Designing a minibinder for a cyanobacterial GLE1-like protein

A proline, hemmed in by arginine and phenylalanine side chains from the binder, is the most distinctive residue of this site on the nuclear export factor GLE1-like protein from Cyanophyceae. Around it, the target's strands and loops present a mix of charged and nonpolar groups to the first two helices of a 77-residue minibinder. All structures here are predictions, and each effect on binding is computed from them rather than measured.

Target sequence: MFSLQSYLTLAKKSLLALGMSFLPLSSAWAHVTVHPKEAPAGSFAKLTFRVPHGCDGSPTVRLRVQIPEGFVSVKPMVHPLWKIETVKKPLETPYESHGKMITETVAEVIWSGGSLPDEFMDEFSIRAKLPDRPGEVIPIPVIQECEKGMHRWIQVAQPGEDPKSLPEPAPLLKLTGGDSGHGQGHGHGHGHGHGTR

Starting binder: EEPLTREQFRRSYDFAQRFALERNDADLVLMMMDAYRASRDAESLSFDELVEKYREAARKQGAPNAEEFLRRLEELR

Structure prediction before any mutation:
């Protein structure tokens, strides 16, 4: 269940929080997460970031998603009442798409100008072509800004550390497709991934 | 003096992201995001000016690994 390092981390935070709270919580229900948790390497996917809470009761007013290296063709989904901005960086290797030379890729997607009350949850989505690196687990850093306070969902487990013990873990996406031999099922060889969009 | 190349922009961003994540340094993540946006919005920047954008962001964020990051960033000059 817990690793030794995860247990020590939880214990330390509990001791520091004496008199304030019941526990420095590792509850996944409070975390910003990405869905699906797994998707086929090299495929197009819709990635949905779920925001279940604000910041200690304060409403969420900005969400900044850092796009990892290797994601391309990134397109944010519209979100009524939210302004959407992208920040771009140059590509290492420009490529042609639909008759255009693509020389940049999205490095960050920013939703702002809205207000998500703490008692409600919401979802923020992008479409992207995923890196062709099967087997990798990719952290997708998210900065959640509230009217008061913020959460920086950027932590990544060190070797031997229990990821479930991290107080502010980055959303994780696992790239599948390492089982090419199982892709020859009777239908169309869909055994590579778990079939999410 | 010389404007940053496309390659220098890409390499500085990618380096900053990996450096921050390897150290779980959330303040450095914010620092790199702000510095990169400010650099992308500029008409023209030299490498020295890029370093100053990162240094300004570091003062605002108080990132614990900022000094080491800035030293390592110079290696991409």
């Amino acid at each position: 269940m817990f690793s030794l390092q995860s247990y020590l981390t939880l214990a330390k935070k509990s001791l520091l929080a004496l008199g304030m709270s019941f526990l420095p919580l590792s509850s996944a229900w409070a975390h910003v997460t990405v869905h699906p948790k797994e998707a086929p390497a090299g495929s197009f996917a819709k990635l949905t970031f779920r925001v279940p809470h604000g910041c200690d009761g304060s409403p969420t007013v900005r969400l900044r998603v850092q796009i990892p290296e290797g994601f391309v063709s990134v397109k944010p989904m519209v979100h009524p009442l939210w302004k959407i901005e992208t920040v771009k960086k140059p590509l290492e290797t420009p490529y042609e798409s639909h008759g255009k030379m693509i020389t940049e890729t999205v490095a960050e997607v920013i939703w702002s100008g809205g207000s998500l009350p703490d008692e409600f949850m919401d979802e923020f989505s992008i479409r992207a072509k995923l890196p062709d690196r099967p087997g990798e687990v990719i952290p997708i850093p998210v900065i959640q800004e509230c009217e008061k306070g913020m959460h920086r969902w950027i932590q990544v487990a060190q070797p031997g550390e229990d990821p479930k013990s991290l107080p502010e873990p980055a959303p994780l996406l696992k790239l599948t497709g390492g089982d090419s031999g199982h892709g020859q099922g009777h239908g169309h060889g869909h055994g590579h991934g778990h079939g999410t969009r | 003096e010389e404007p940053l190349t496309r390659e220098q922009f890409r390499r500085s961003y990618d380096f900053a992201q990996r450096f921050a994540l390897e150290r779980n340094d959330a303040d450095l993540v914010l620092m790199m995001m702000d510095a990169y946006r400010a650099s992308r919005d500029a008409e023209s920047l030299s490498f020295d000016e890029l370093v100053e954008k990162y240094r300004e962001a570091a003062r605002k964020q108080g990132a614990p690994n900022a000094e080491e990051f800035l030293r390592r960033l110079e290696e991409l000059r």

What does Glu2→Pro/Leu4→Met/Ser39→Ala do to the starting binder? The variant ranks far better and becomes the running best. Positions 2 and 4 lie in the opening loop and position 39 in helix 2, and none steadily touches the target before or after. Elsewhere, binder Gln17 gains packing and a hydrogen bond with target Gln66, and binder Phe9 reaches target Lys89, while binder Tyr36 loses contacts with target Val87, Lys88 and Lys89. Alanine may stabilize the helix and proline may stiffen the loop, but no single mutation can be credited.

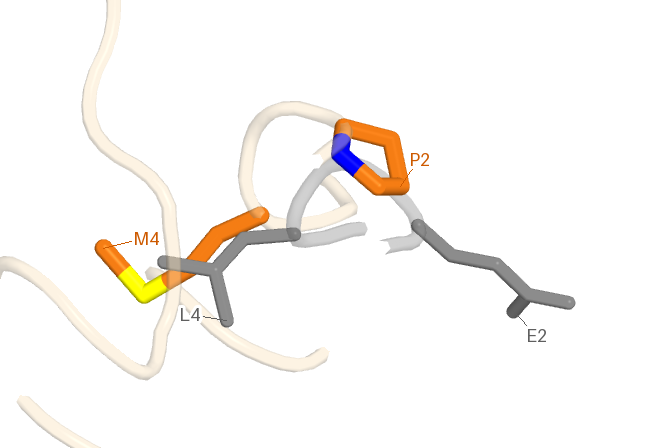
Glu2→Pro and Leu4→Met, with old side chains gray and new ones orange; target residues, blue in close-ups, are too distant to appear here. Here and below, any dashes link polar atoms that lie close in one sampled model; the text follows the consensus of the predictions, so the two can differ.

How does the running best respond to Arg6→Ser/Asp14→Gln/Met33→Phe? This round is predicted to be very harmful, and it yields no reliable model of the complex. In helix 1, binder Arg6 ordinarily rests on target Pro90 and hydrogen-bonds to the backbone of target Leu91 and Thr103, while binder Asp14 forms a salt bridge with target Lys89. In helix 2, binder Met33 nestles among target Arg64, Gln66, Glu108 and Ile143. Shorter reach, lost charge or a rigid ring could each be responsible.

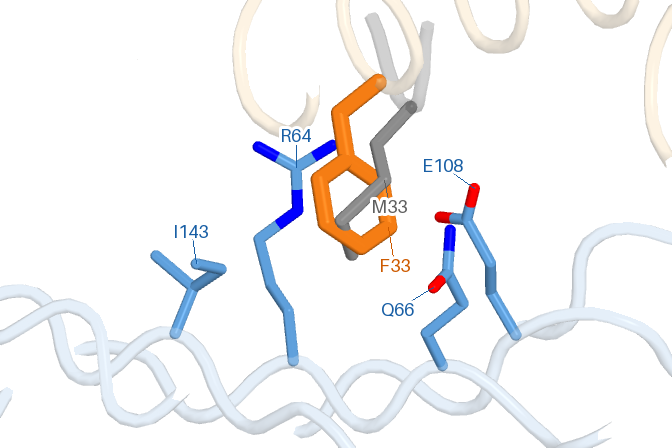
Met33→Phe overlaid on the earlier pose, with target Arg64, Gln66, Glu108 and Ile143.

What comes of Gln61→Asp, in helix 3? It ranks worse. Neither side chain holds a contact with the target, and binder Tyr13 and Arg40 even gain hydrogen bonds across the interface, so the contacts do not explain the result. Aspartate's low helix propensity is one possibility.

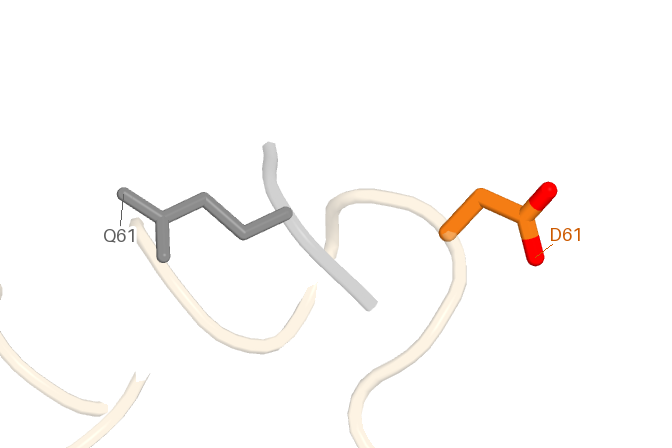
Gln61→Asp, with the old binder overlaid on the new pose and no target residue near enough to draw.

How does Met33→Gln fare? It is predicted to weaken binding greatly. Glutamine still lies against target Arg64 and Glu108 and adds a hydrogen bond to the latter, but it gives up methionine's contact with target Gln66 and Ile143. Although binder Val29 now reaches that isoleucine, nonpolar packing from position 33 seems worth more than the new polar bond.

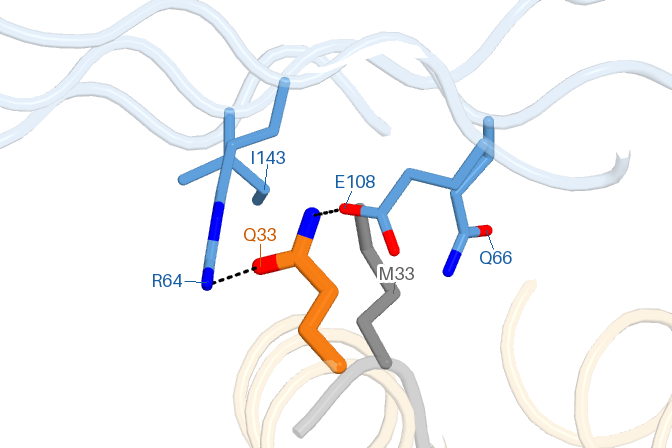
Met33→Gln among target Arg64, Gln66, Glu108 and Ile143.

What is the effect of Asn24→Gln, in the loop between helices 1 and 2? The variant is a poorer predicted binder. Both residues touch target Gln155 and Val156 and hydrogen-bond to the Val156 backbone, but binder Leu21 loses contact with target Pro141. Keeping the same bond with a longer residue may nudge the neighboring helix away.

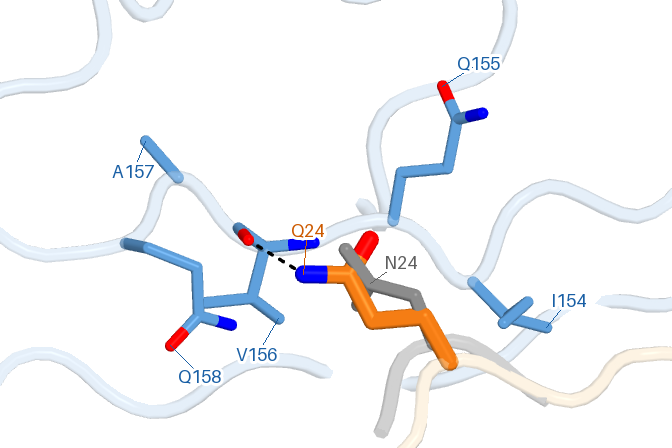
Asn24→Gln beside target Ile154, Gln155, Val156, Ala157 and Gln158.

Where does Phe9→Asp/Arg10→Phe/Glu22→Val, all in helix 1, leave the design? It ranks far worse, and its placement on the target becomes uncertain. In the running best, binder Phe9 lies against target Lys89 and Pro90, binder Arg10 leans on target Pro90 and Glu92, and binder Glu22 only grazes target Gln158. Disturbed packing around the proline is a plausible cause, though the mutations cannot be separated here.

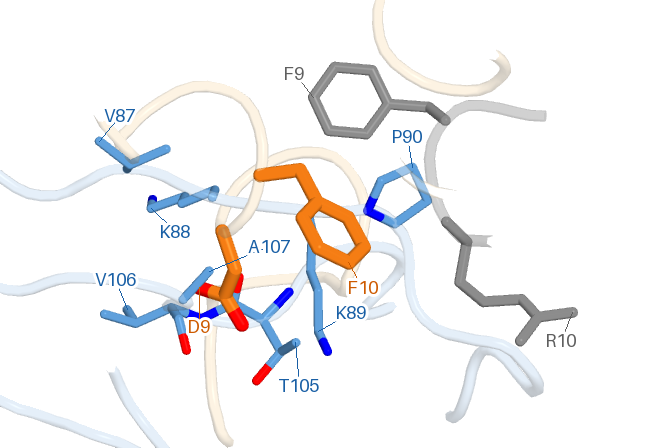
Arg10→Phe and Phe9→Asp overlaid on the earlier pose, near target Val87, Lys88, Lys89, Pro90 and Ala107.

What about Arg6→Ile/Leu30→Phe/Arg37→Met? The set is predicted to impair binding severely, with no dependable complex to inspect. Isoleucine cannot make the side-chain hydrogen bonds available to binder Arg6. In helix 2, a ring replaces binder Leu30, which meets target Met150, and methionine lacks the charge that pairs binder Arg37 with target Glu85. Added hydrophobicity apparently does not make up for what is removed.

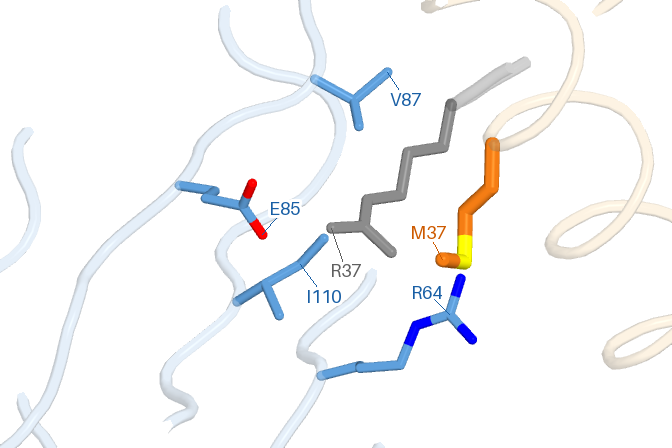
Arg37→Met overlaid on the earlier pose, with target Arg64, Glu85, Val87 and Ile110.

How does Gln17→Tyr, in helix 1, compare with the running best? It ranks far worse. Binder Gln17 hydrogen-bonds to target Gln66 and to the backbone of target Ile67, whereas tyrosine keeps only the packing against Gln66. Binder Tyr13 also loses its bond to the backbone of target Ala107. The site appears to favor an amide, which can donate and accept hydrogen bonds at the distance required.

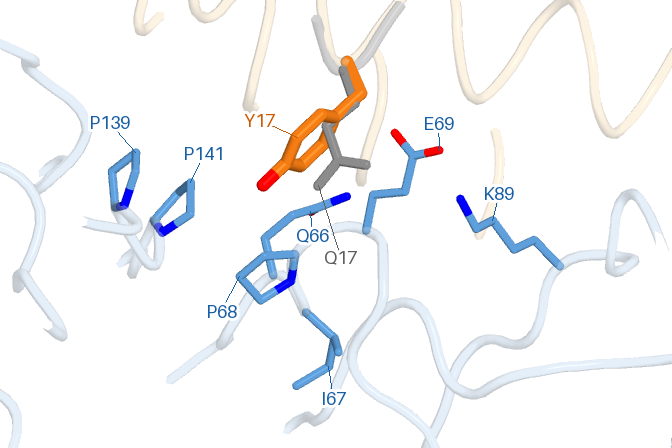
Gln17→Tyr near target Gln66, Ile67, Pro68, Glu69 and Pro141.

And Gln17→Val? This is a far poorer predicted binder, with no trustworthy bound arrangement. Valine is short, branched and nonpolar, so its side chain cannot replace the bonds to target Gln66 and Ile67. Since a larger and a smaller residue both fare badly, glutamine's hydrogen bonding is probably what matters.

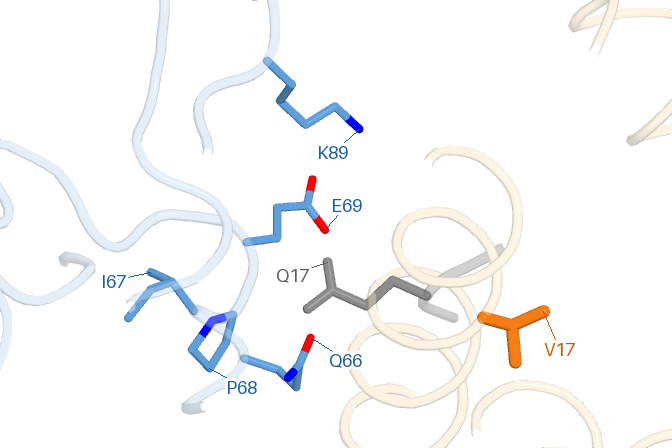
Gln17→Val with target Gln66, Ile67, Pro68, Glu69 and Lys89.

What happens with Phe9→Lys? It is predicted to be very harmful, and the binder can no longer be placed with confidence. The mutation removes the ring that covers target Lys89 and Pro90 and would bring a positive charge near that lysine. Lost nonpolar packing would also fit the earlier round that included aspartate at this position.

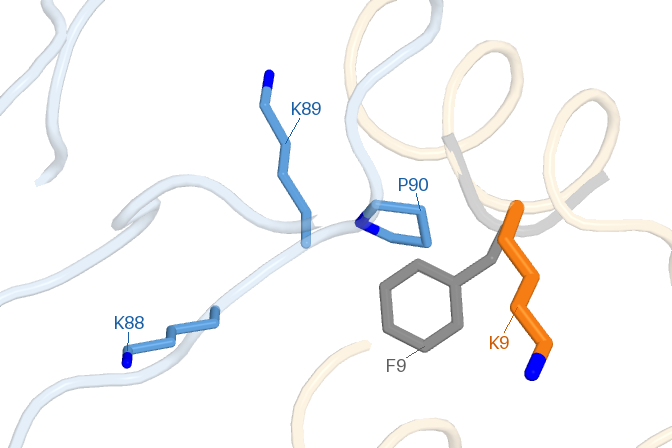
Phe9→Lys next to target Lys88, Lys89 and Pro90.

What does Arg37→Lys bring? It is predicted to improve binding and is carried forward into the running best. Like arginine, lysine forms a salt bridge with target Glu85 and lies across target Val87 and Ile110. Next door, binder Tyr36 regains its packing with target Val87 and Lys89 and its bond to the Lys88 backbone, although binder Phe9 slips off target Lys89. The slimmer side chain may let helix 2 settle more snugly while preserving the charge pair.

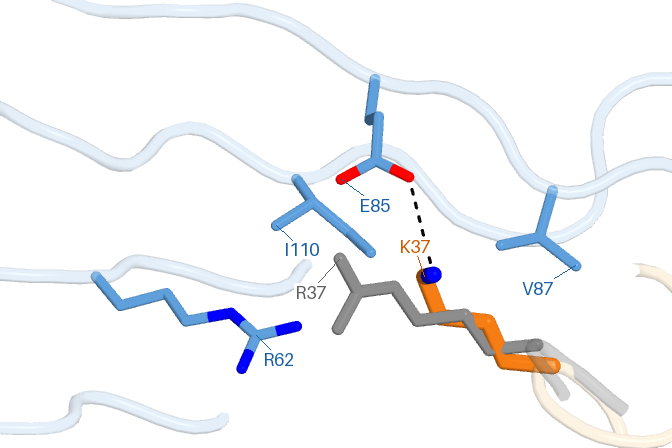
Arg37→Lys with target Arg62, Glu85, Val87 and Ile110.

How does the new running best take Arg6→Leu/Leu21→Lys/Asp34→Thr? The variant ranks far worse, and no convincing complex emerges. Before mutation, binder Arg6 engages target Pro90 and the Thr103 backbone, binder Leu21 in helix 1 covers target Pro141, and binder Asp34 in helix 2 pairs with target Arg64. Every round that replaces Arg6 fares badly, but always alongside other mutations, so its own share is unknown.

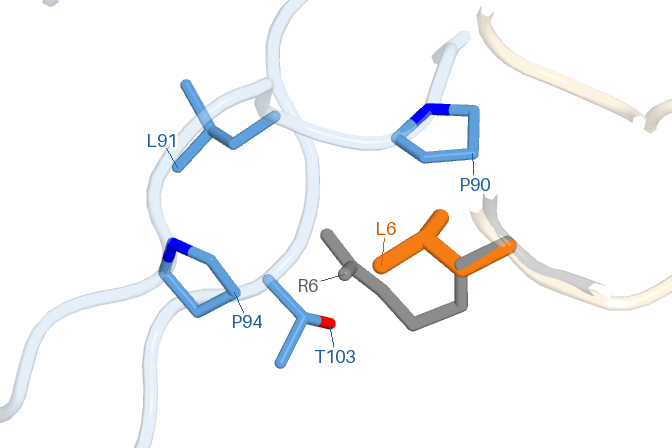
Arg6→Leu overlaid on the earlier pose, with target Pro90, Leu91, Pro94 and Thr103.

What follows from Met33→Tyr? Binding is predicted to weaken sharply, and the modelled complex is too uncertain to read. A rigid ring probably fits poorly where methionine bends between target Arg64, Gln66, Glu108 and Ile143. Together with the glutamine variant and the round containing phenylalanine, this suggests a need for both flexibility and nonpolar character.

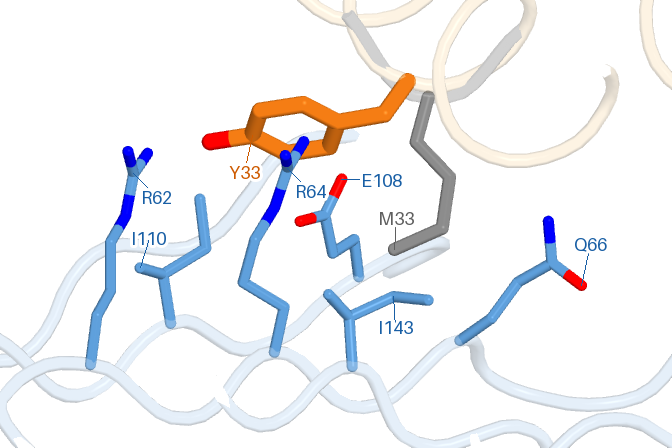
Met33→Tyr overlaid on the earlier pose, with target Arg62, Arg64, Gln66, Glu108, Ile110 and Ile143.

Where does Asp34→Tyr stand? It ranks worse than the running best. Tyrosine trades the salt bridge to target Arg64 for packing against Arg64 and target Glu145, plus a hydrogen bond to that glutamate. Binder Phe9 and Tyr13 gain contacts, but binder Met33 parts from target Ile143, and binder Tyr36 from target Val87 and the Lys88 backbone. The gains seem not to repay the lost charge pair and the unsettled neighbors.

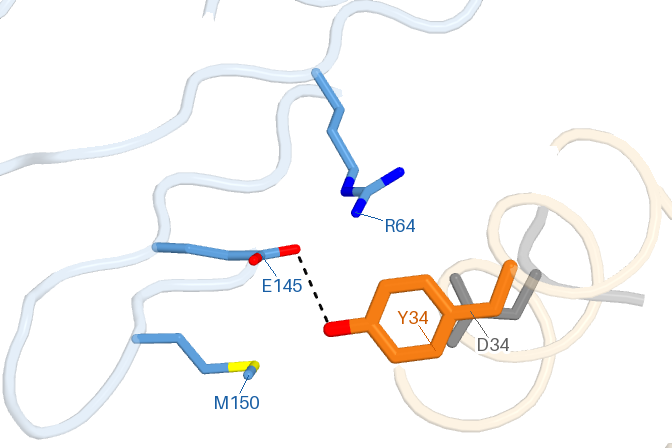
Asp34→Tyr with target Arg64, Glu145 and Met150.

How does Ala26→Tyr, early in helix 2, turn out? It is predicted to impair binding greatly, leaving the binder without a credible position on the target. Alanine's methyl group sits against target Arg152 and Ile154, where there is probably no room for a large ring.

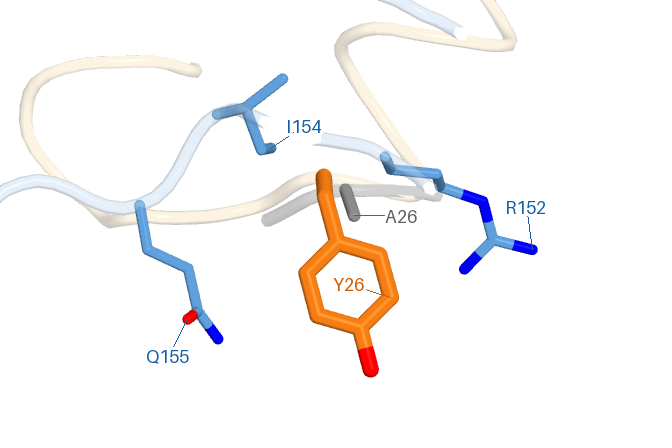
Ala26→Tyr beside target Arg152, Ile154 and Gln155.

The best design overall carries Glu2→Pro/Leu4→Met/Arg37→Lys/Ser39→Ala. It ranks far better than the start, and its interface is predicted with confidence.

Final binder: EPPMTREQFRRSYDFAQRFALERNDADLVLMMMDAYKAARDAESLSFDELVEKYREAARKQGAPNAEEFLRRLEELR

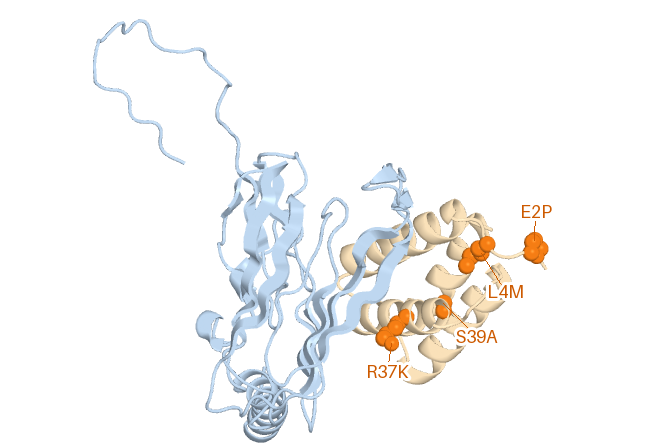
The whole final complex, with the target pale blue, the binder pale orange and side chains that differ from the start as orange spheres.

On binder helix 1, the predictions favor a nonpolar ring at position 9 against target Pro90, and glutamine at 17 to hydrogen-bond with target Gln66 and Ile67. In the following loop, they prefer asparagine to glutamine at 24. On helix 2, they favor a small residue at 26, flexible methionine at 33, aspartate at 34 facing target Arg64, and lysine at 37 facing target Glu85. Binder Arg6, Tyr13 and Tyr36 add packing and bonds to the target backbone, and binder Asp14, Arg18, Asp27 and Arg40 add salt bridges, though none of these is tested alone. The predictions disfavor tyrosine at binder positions 17, 26, 33 and 34, valine at 17, a charge at 9, a polar amide at 33 and, away from the interface, aspartate at 61.